Tuning a minibinder against a Planktothrix ASCH domain

The target was an ASCH domain-containing protein from the cyanobacterium Planktothrix. The site spanned helices, strands and the loops around them, and offered a mixture of hydrophobic, polar and charged side chains.

The target sequence was: MQALTIHEPWATLLVKGKKQFETREWQRNYRGLLAIHSGKQSVDIEDYPLGLSEILDDSKITQDNLNNNKGKIIAIATLKEIHLMTDKFINEQSELERLTGFWEPRRFAWELTNIKPLPQPIAARGMPGLWTVPDNIYVQIQQQLGN

The starting design, a helical minibinder of 94 residues, was: MVDLEKFREKLKKLSDEELLKVAEEVLLDYHIALKNMNQTMEEFEEVSDIFEVKHQMARLVKKELKKRLGSEKFKRLYKLMKEEMEKEHRALQN

Folding the sequences together gives this model.
């Protein structure tokens, strides 16, 4: 199972179902199950731009939510597709998606579906790029999902 | 290199007017750095030492403002500061 490290508040917004795309300057050939790992970067929620602050308030995302999630695998998703961003593709996206990602032509939108929050987020060290979940963490994921 | 402990002690001695001037400068510098970092750090978990100093200075001035104003007045003030910072960024890009 592969994992992707996503900084807050984007990781929590994905897990709460508020957005479906992770935006990156690169792509991979991998598709299928993807562990969502929340990055360790700490940012005070009050410091976000006003548009993002309103989205977080409406989503009931608190500083405690972000603090509890950081440095952990918080959900399992399905990486369905990776889309090349064109002007047309970007213009088709909702305002919320455009405000909660970095949308520019020639970047890539990683489409995440079937997002399943873990009942107990699992502490894990993040790695750059697309990384393999260690066997001991994979076993913990399977135990929480009933597999 | 900024000595954060000396900076903290300086903040405690400032008048309310002086603190507001310092806070405006520190918070603007921090928000410029934060915007630049967010645009470039999608693949990184590391934070530069320079950004971390600005982050800590911003936390110190916010803490002192919250102490003197209370949470509600601070929230209103900070919202106005962020609005002004956003206008200034747009003007510089044009």
């Amino acid at each position: 199972m592969q994992a992707l490290t996503i900084h807050e508040p984007w990781a929590t917004l994905l897990v709460k179902g508020k957005k479906q795309f992770e935006t990156r300057e690169w792509q991979r050939n991998y598709r299928g199950l993807l562990a969502i790992h929340s990055g360790k970067q700490s940012v005070d929620i009050e410091d976000y731009p006003l548009g993002l602050s309103e989205i977080l308030d409406d989503s009931k995302i608190t500083q405690d939510n972000l603090n509890n999630n950081k440095g952990k695998i918080i959900a399992i998703a399905t990486l369905k597709e990776i889309h090349l961003m064109t002007d047309k593709f970007i213009n088709e996206q909702s305002e919320l998606e455009r405000l909660t990602g970095f949308w520019e032509p020639r970047r890539f939108a990683w489409e995440l579906t079937n997002i399943k929050p873990l009942p107990q987020p699992i502490a894990a060290r993040g790695m750059p790029g697309l990384w393999t979940v260690p066997d001991n963490i994979y076993v913990q994921i399977q135990q929480q999902l009933g597999n | 290199m900024v000595d954060l402990e000396k900076f903290r002690e300086k903040l405690k001695k400032l008048s309310d007017e002086e603190l507001l001037k310092v806070a405006e400068e520190v918070l603007l510098d921090y928000h410029i750095a934060l915007k630049n970092m967010n645009q470039t750090m999608e693949e990184f978990e590391e934070v530069s030492d320079i950004f971390e100093v600005k982050h800590q200075m911003a936390r110190l001035v916010k803490k002192e403002l919250k102490k003197r104003l209370g949470s509600e007045k601070f929230k209103r003030l900070y919202k106005l500061m962020k609005e002004e910072m956003e206008k200034e960024h747009r003007a510089l890009q044009n």

Every structure and every shift in binding here was computed by a model, and none was measured. Each round made one or two swaps in the working design, meaning the best binder so far, and was judged against it.

Round one tried Y30K in the binder's second helix, and predicted affinity decreased. An aromatic ring gave way to a flexible, positive side chain. Neither the start nor the variant could be placed reliably on the target, so no contacts explained the loss.

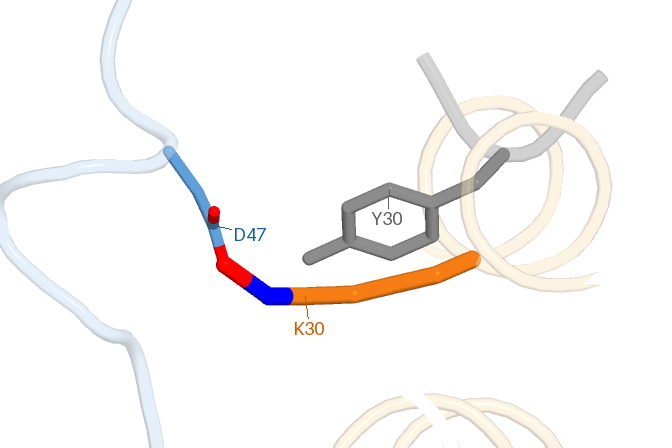
Y30K is shown with target Asp47, with the old side chain gray, the new one orange and target residues blue. Here and below, any dashes link polar atoms that lie close in one sampled model; the text counts only contacts that most of the models share.

Round two reversed a charge in the fourth helix with K82E. The predicted effect was negative. The binding arrangement was again too uncertain to supply a reason, and the binder kept Lys82.

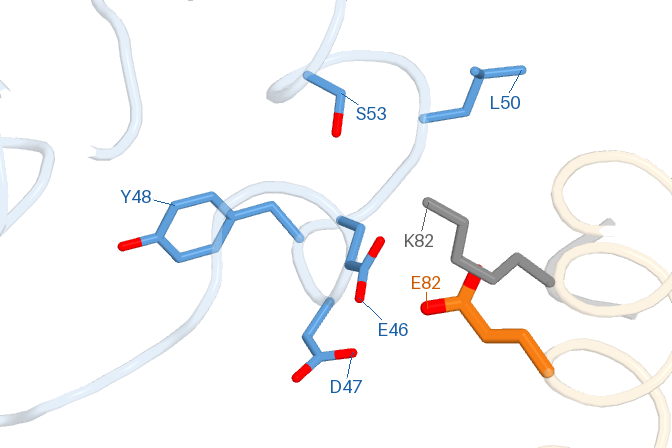
K82E is shown with target Glu46, Asp47, Tyr48 and Leu50.

With Y30R in round three, predicted affinity also decreased. There was still no dependable picture of the complex, but two long, positive side chains had now fared worse than tyrosine here. The start remained the working design.

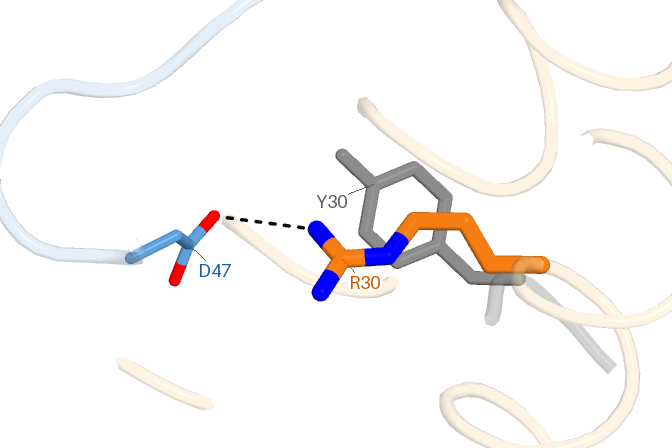
Y30R is shown with target Asp47, the old binder overlaid on the new pose.

Round four made N38M in the second helix, and predicted affinity increased greatly. The binder now took up a well-defined position. Its Met38 lay against target Trp10, Tyr48 and Leu52, and its backbone hydrogen-bonded to that tryptophan. A flexible, nonpolar methionine probably suited this hydrophobic patch better than a short, polar asparagine, which is costly to bury without partners. The swap was carried forward.

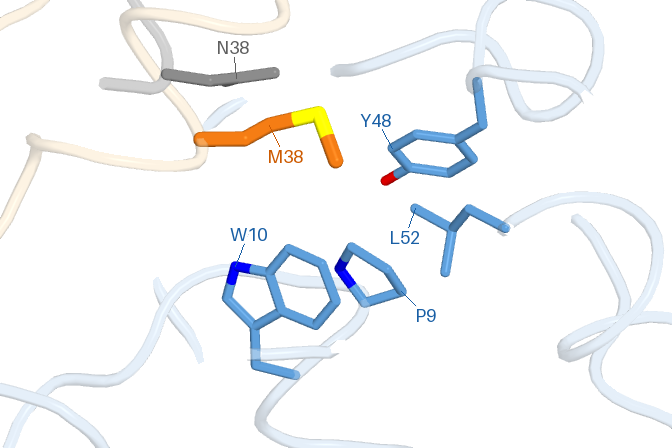
N38M is shown with target Trp10, Tyr48 and Leu52.

In round five, E42D in the loop after the second helix left predicted affinity about the same. Binder Glu42 had rested against target Arg24. Aspartate kept that contact, added a backbone hydrogen bond there and formed a salt bridge with target Arg107. The extra contacts brought no evident benefit, so glutamate stayed.

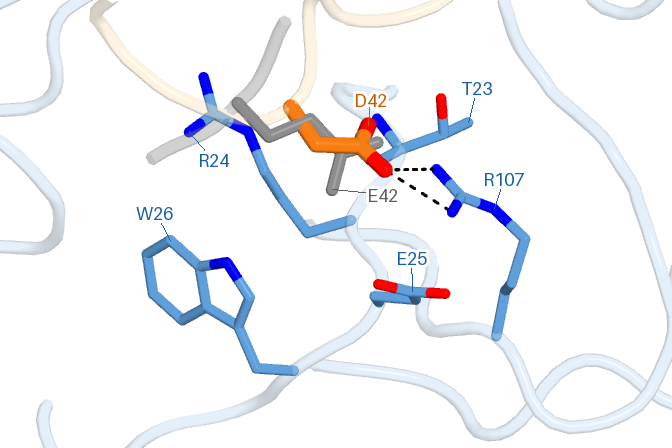
E42D is shown with target Arg24, Trp26 and Arg107.

Round six tested Y78N in the fourth helix, with a strongly negative predicted effect. Binder Tyr78 had leaned on target Glu46 and hydrogen-bonded to target Asp47, whereas the variant had no reliable placement at all. Asparagine can also form hydrogen bonds, but it likely lacked the reach and broad surface of the ring. Tyrosine was retained.

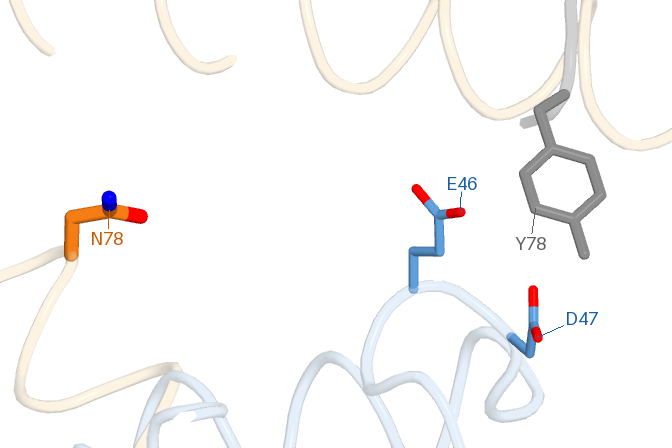
Y78N is overlaid on the earlier pose, with target Glu46 and Asp47.

Round seven paired E42L in the loop with E45Q in the third helix, and predicted affinity decreased sharply. Binder Glu42 had contacted target Arg24, while binder Glu45 only grazed target His7. Afterward the complex could not be modelled with confidence. Removing two negative charges, one beside an arginine, may have mattered, but neither swap could be blamed alone. Both were dropped.

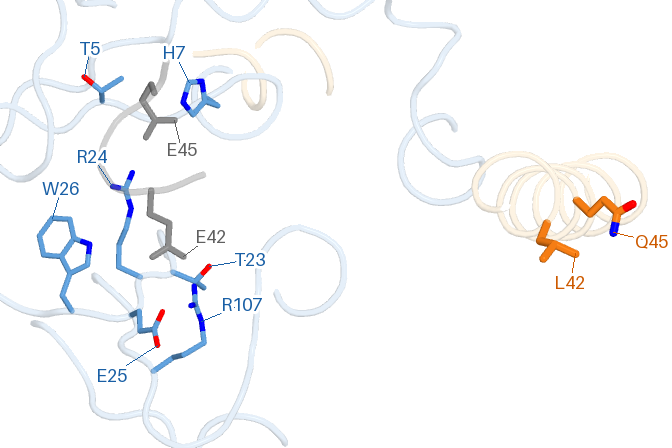
E42L and E45Q are overlaid on the earlier pose, with target His7, Arg24 and Arg107.

Round eight put M41D into the same loop, and the predicted effect was positive. Binder Met41 had lain against target His7. Aspartate instead formed a salt bridge with target Arg107, met target Arg24 through packing and a backbone hydrogen bond, and hydrogen-bonded to the backbone of target Glu25. These pairings apparently outweighed the like charge of that glutamate. Elsewhere, binder His31 and Thr40 gained hydrogen bonds to target Asp47 and His7, respectively. M41D joined the working design.

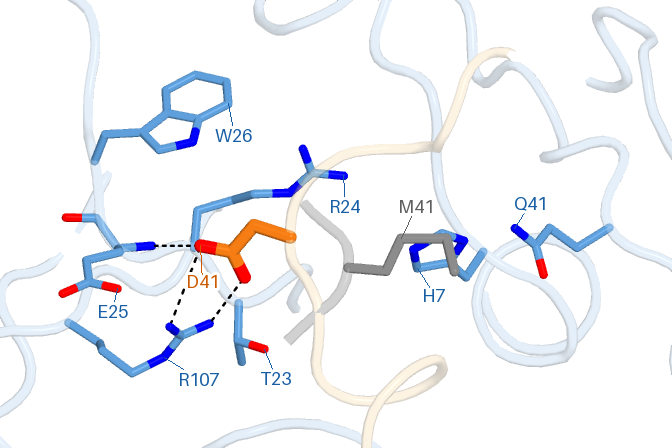
M41D is shown with target His7, Arg24, Glu25 and Arg107.

The loop swap E43D, in round nine, had an essentially neutral predicted effect. Binder Glu43 had hydrogen-bonded to the backbone of target Lys40. The shorter aspartate touched target His7 instead, and binder Val47 picked up target Gln41. It looked like an even trade, and it was not adopted.

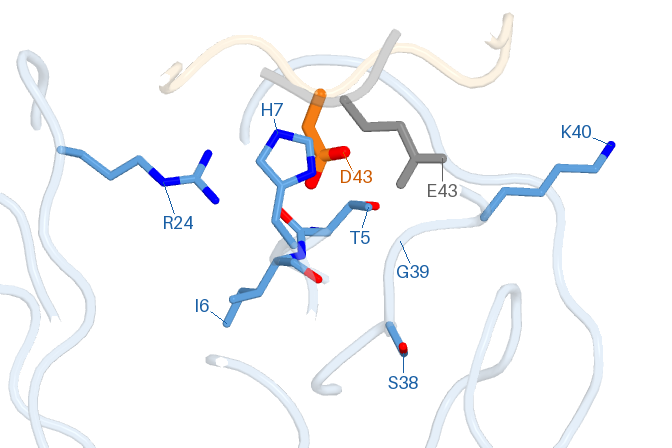
E43D is shown with target Thr5, His7 and Lys40.

Round ten tried E42W, and predicted affinity hardly moved. By now binder Glu42 hydrogen-bonded to target Trp26 and the backbone of target Gly129. Tryptophan spread instead across the target's Thr5, His7, Gly126, Met127 and Pro128, while binder Asp41 gained a hydrogen bond to target Trp26. The new contacts may simply have repaid those lost. Glutamate remained.

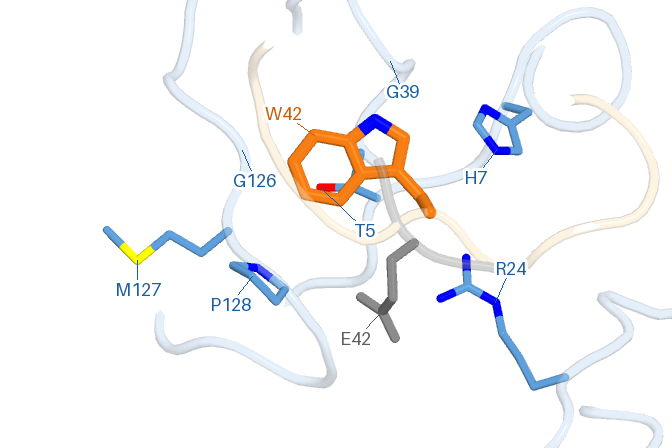
E42W is shown with target Thr5, His7, Met127 and Pro128.

In round eleven, E42Y likewise left predicted affinity level. Tyrosine gave up the same hydrogen bonds and settled against target Thr5 and His7. The position seemed to have room for a ring without rewarding one, and the working design stood.

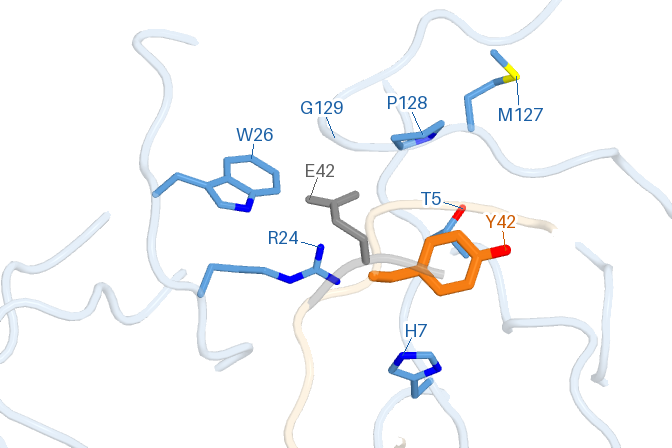
E42Y is shown with target Thr5, His7, Trp26 and Gly129.

Round twelve took E45Q alone, with no appreciable predicted effect. Acid and amide each merely brushed target Lys40, and the swap was set aside. This cast some suspicion on the leucine of round seven, although the binder had since acquired Asp41, which made the comparison imperfect.

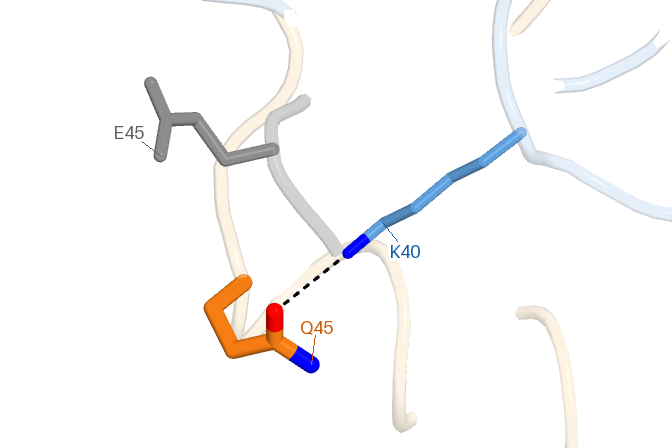
E45Q is shown with target Lys40, the old binder overlaid on the new pose.

Round thirteen made Y30H, and predicted affinity increased. Binder Tyr30 had both touched and hydrogen-bonded to target Asp47, and histidine kept only the packing. Binder Leu34, Lys35 and Glu42 gained packing against target Tyr48, Pro49 and Trp26, respectively, while binder His31 let go of target Asp47 and binder His55 lost a hydrogen bond to target Asp44. Perhaps the smaller ring let the helix seat better. Attraction to the acid was a less convincing explanation, given how lysine and arginine had fared in the starting design. Histidine was kept.

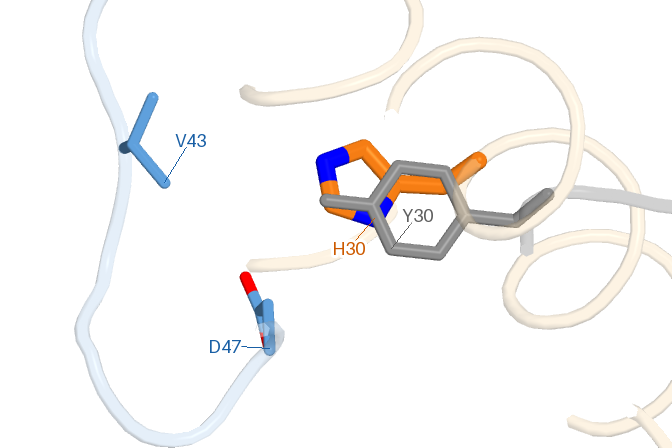
Y30H is shown with target Val43 and Asp47.

Round fourteen repeated E42D in this new setting, and the predicted effect was again neutral. Aspartate lost target Trp26, kept target Pro128 and Gly129, and formed a salt bridge with target Arg24. Binder Glu45 also paired with target Arg125. Exposed salt bridges compete with water, which may explain why they added so little. The swap was not kept.

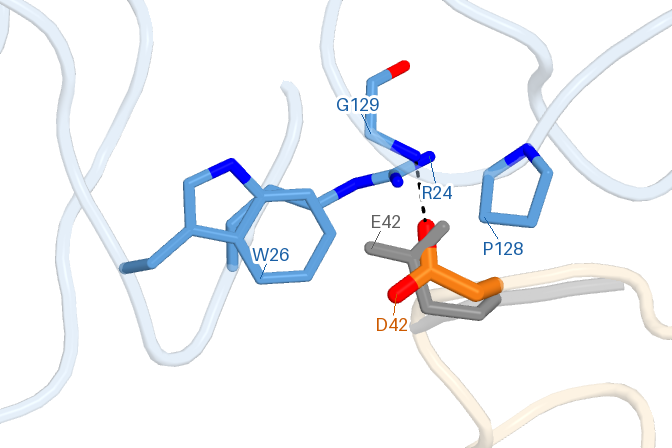
E42D is shown with target Arg24, Trp26, Pro128 and Gly129.

Round fifteen combined E42N and E45F, leaving predicted affinity roughly unchanged. Binder Asn42 gave up the glutamate's contacts and only skimmed target His7. At binder position 45, a faint touch on target Lys40 became a backbone hydrogen bond to target Gln41. Binder Lys79 reached target Leu50, but binder Met37, Thr40 and Asp41 lost backbone hydrogen bonds. The contacts did not make clear why so much change cost so little. Neither swap went forward.

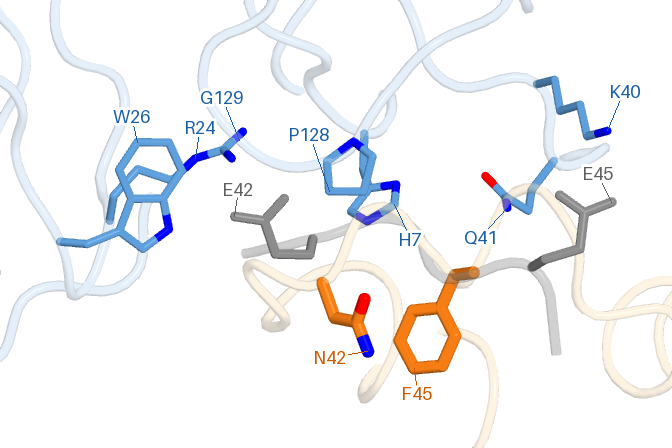
E42N and E45F are shown with target His7, Trp26, Lys40 and Gln41.

Round sixteen joined F44D in the loop with H55K in the third helix, and the predicted effect was positive. Binder position 44 had no lasting target contact before or after. Binder His55 had packed along target Ser42, Val43 and Asp44, and lysine kept only the hydrogen bond to the serine's backbone. Binder Phe51 and Glu52 gained contacts with target Val43 and Gln41, respectively, while binder Met38, Glu42 and Glu43 shed some of theirs. Lysine may have suited the acidic neighborhood, or aspartate may have suited an exposed loop, but their shares could not be separated. Both were kept.

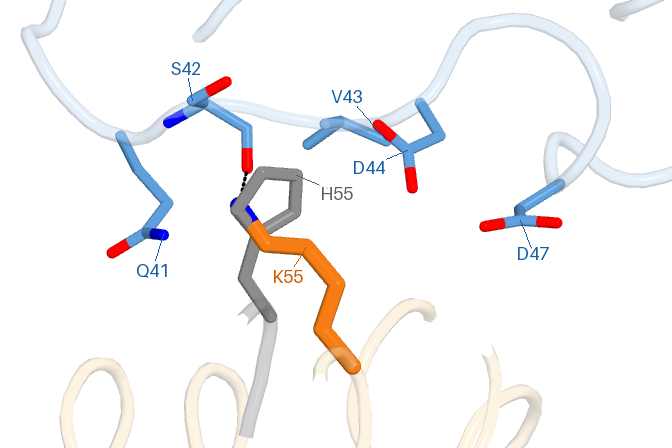
H55K is shown with target Ser42, Val43 and Asp44.

The best design overall therefore carried Y30H, N38M, M41D, F44D and H55K. Its interface was confidently modelled, and its predicted affinity was far above that of the start.

Its sequence was: MVDLEKFREKLKKLSDEELLKVAEEVLLDHHIALKNMMQTDEEDEEVSDIFEVKKQMARLVKKELKKRLGSEKFKRLYKLMKEEMEKEHRALQN

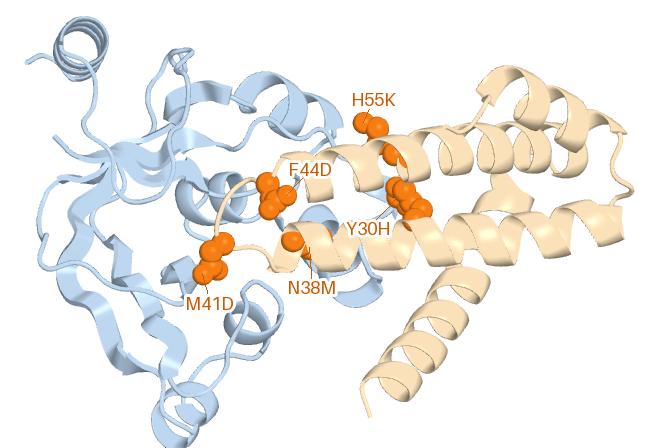
The whole final complex is shown with the target pale blue, the binder pale orange and the side chains that differ from the start as orange spheres.

What, then, did this target want? Above all, the predictions favored a nonpolar side chain, here methionine, at binder position 38, against target Trp10 and Tyr48 and with binder Leu34 alongside. They also favored a short acid at binder position 41, facing target Arg24 and Arg107, and a compact ring at position 30, beside target Asp47.

Along the target's acidic stretch of Asp44, Glu46 and Asp47, the modelled interface rested on binder Tyr78 and on salt bridges from binder Arg59 and Lys62, though those two were never varied. Binder Lys82 hydrogen-bonded to the nearby target backbone and lay against target Leu50. Binder Asp44 and Lys55 were favored as a pair, while binder positions 42, 43 and 45 tolerated several swaps without profit. The predictions argued against lysine or arginine at binder position 30, asparagine at 38 or 78, glutamate at 82, and leucine at 42 together with glutamine at 45.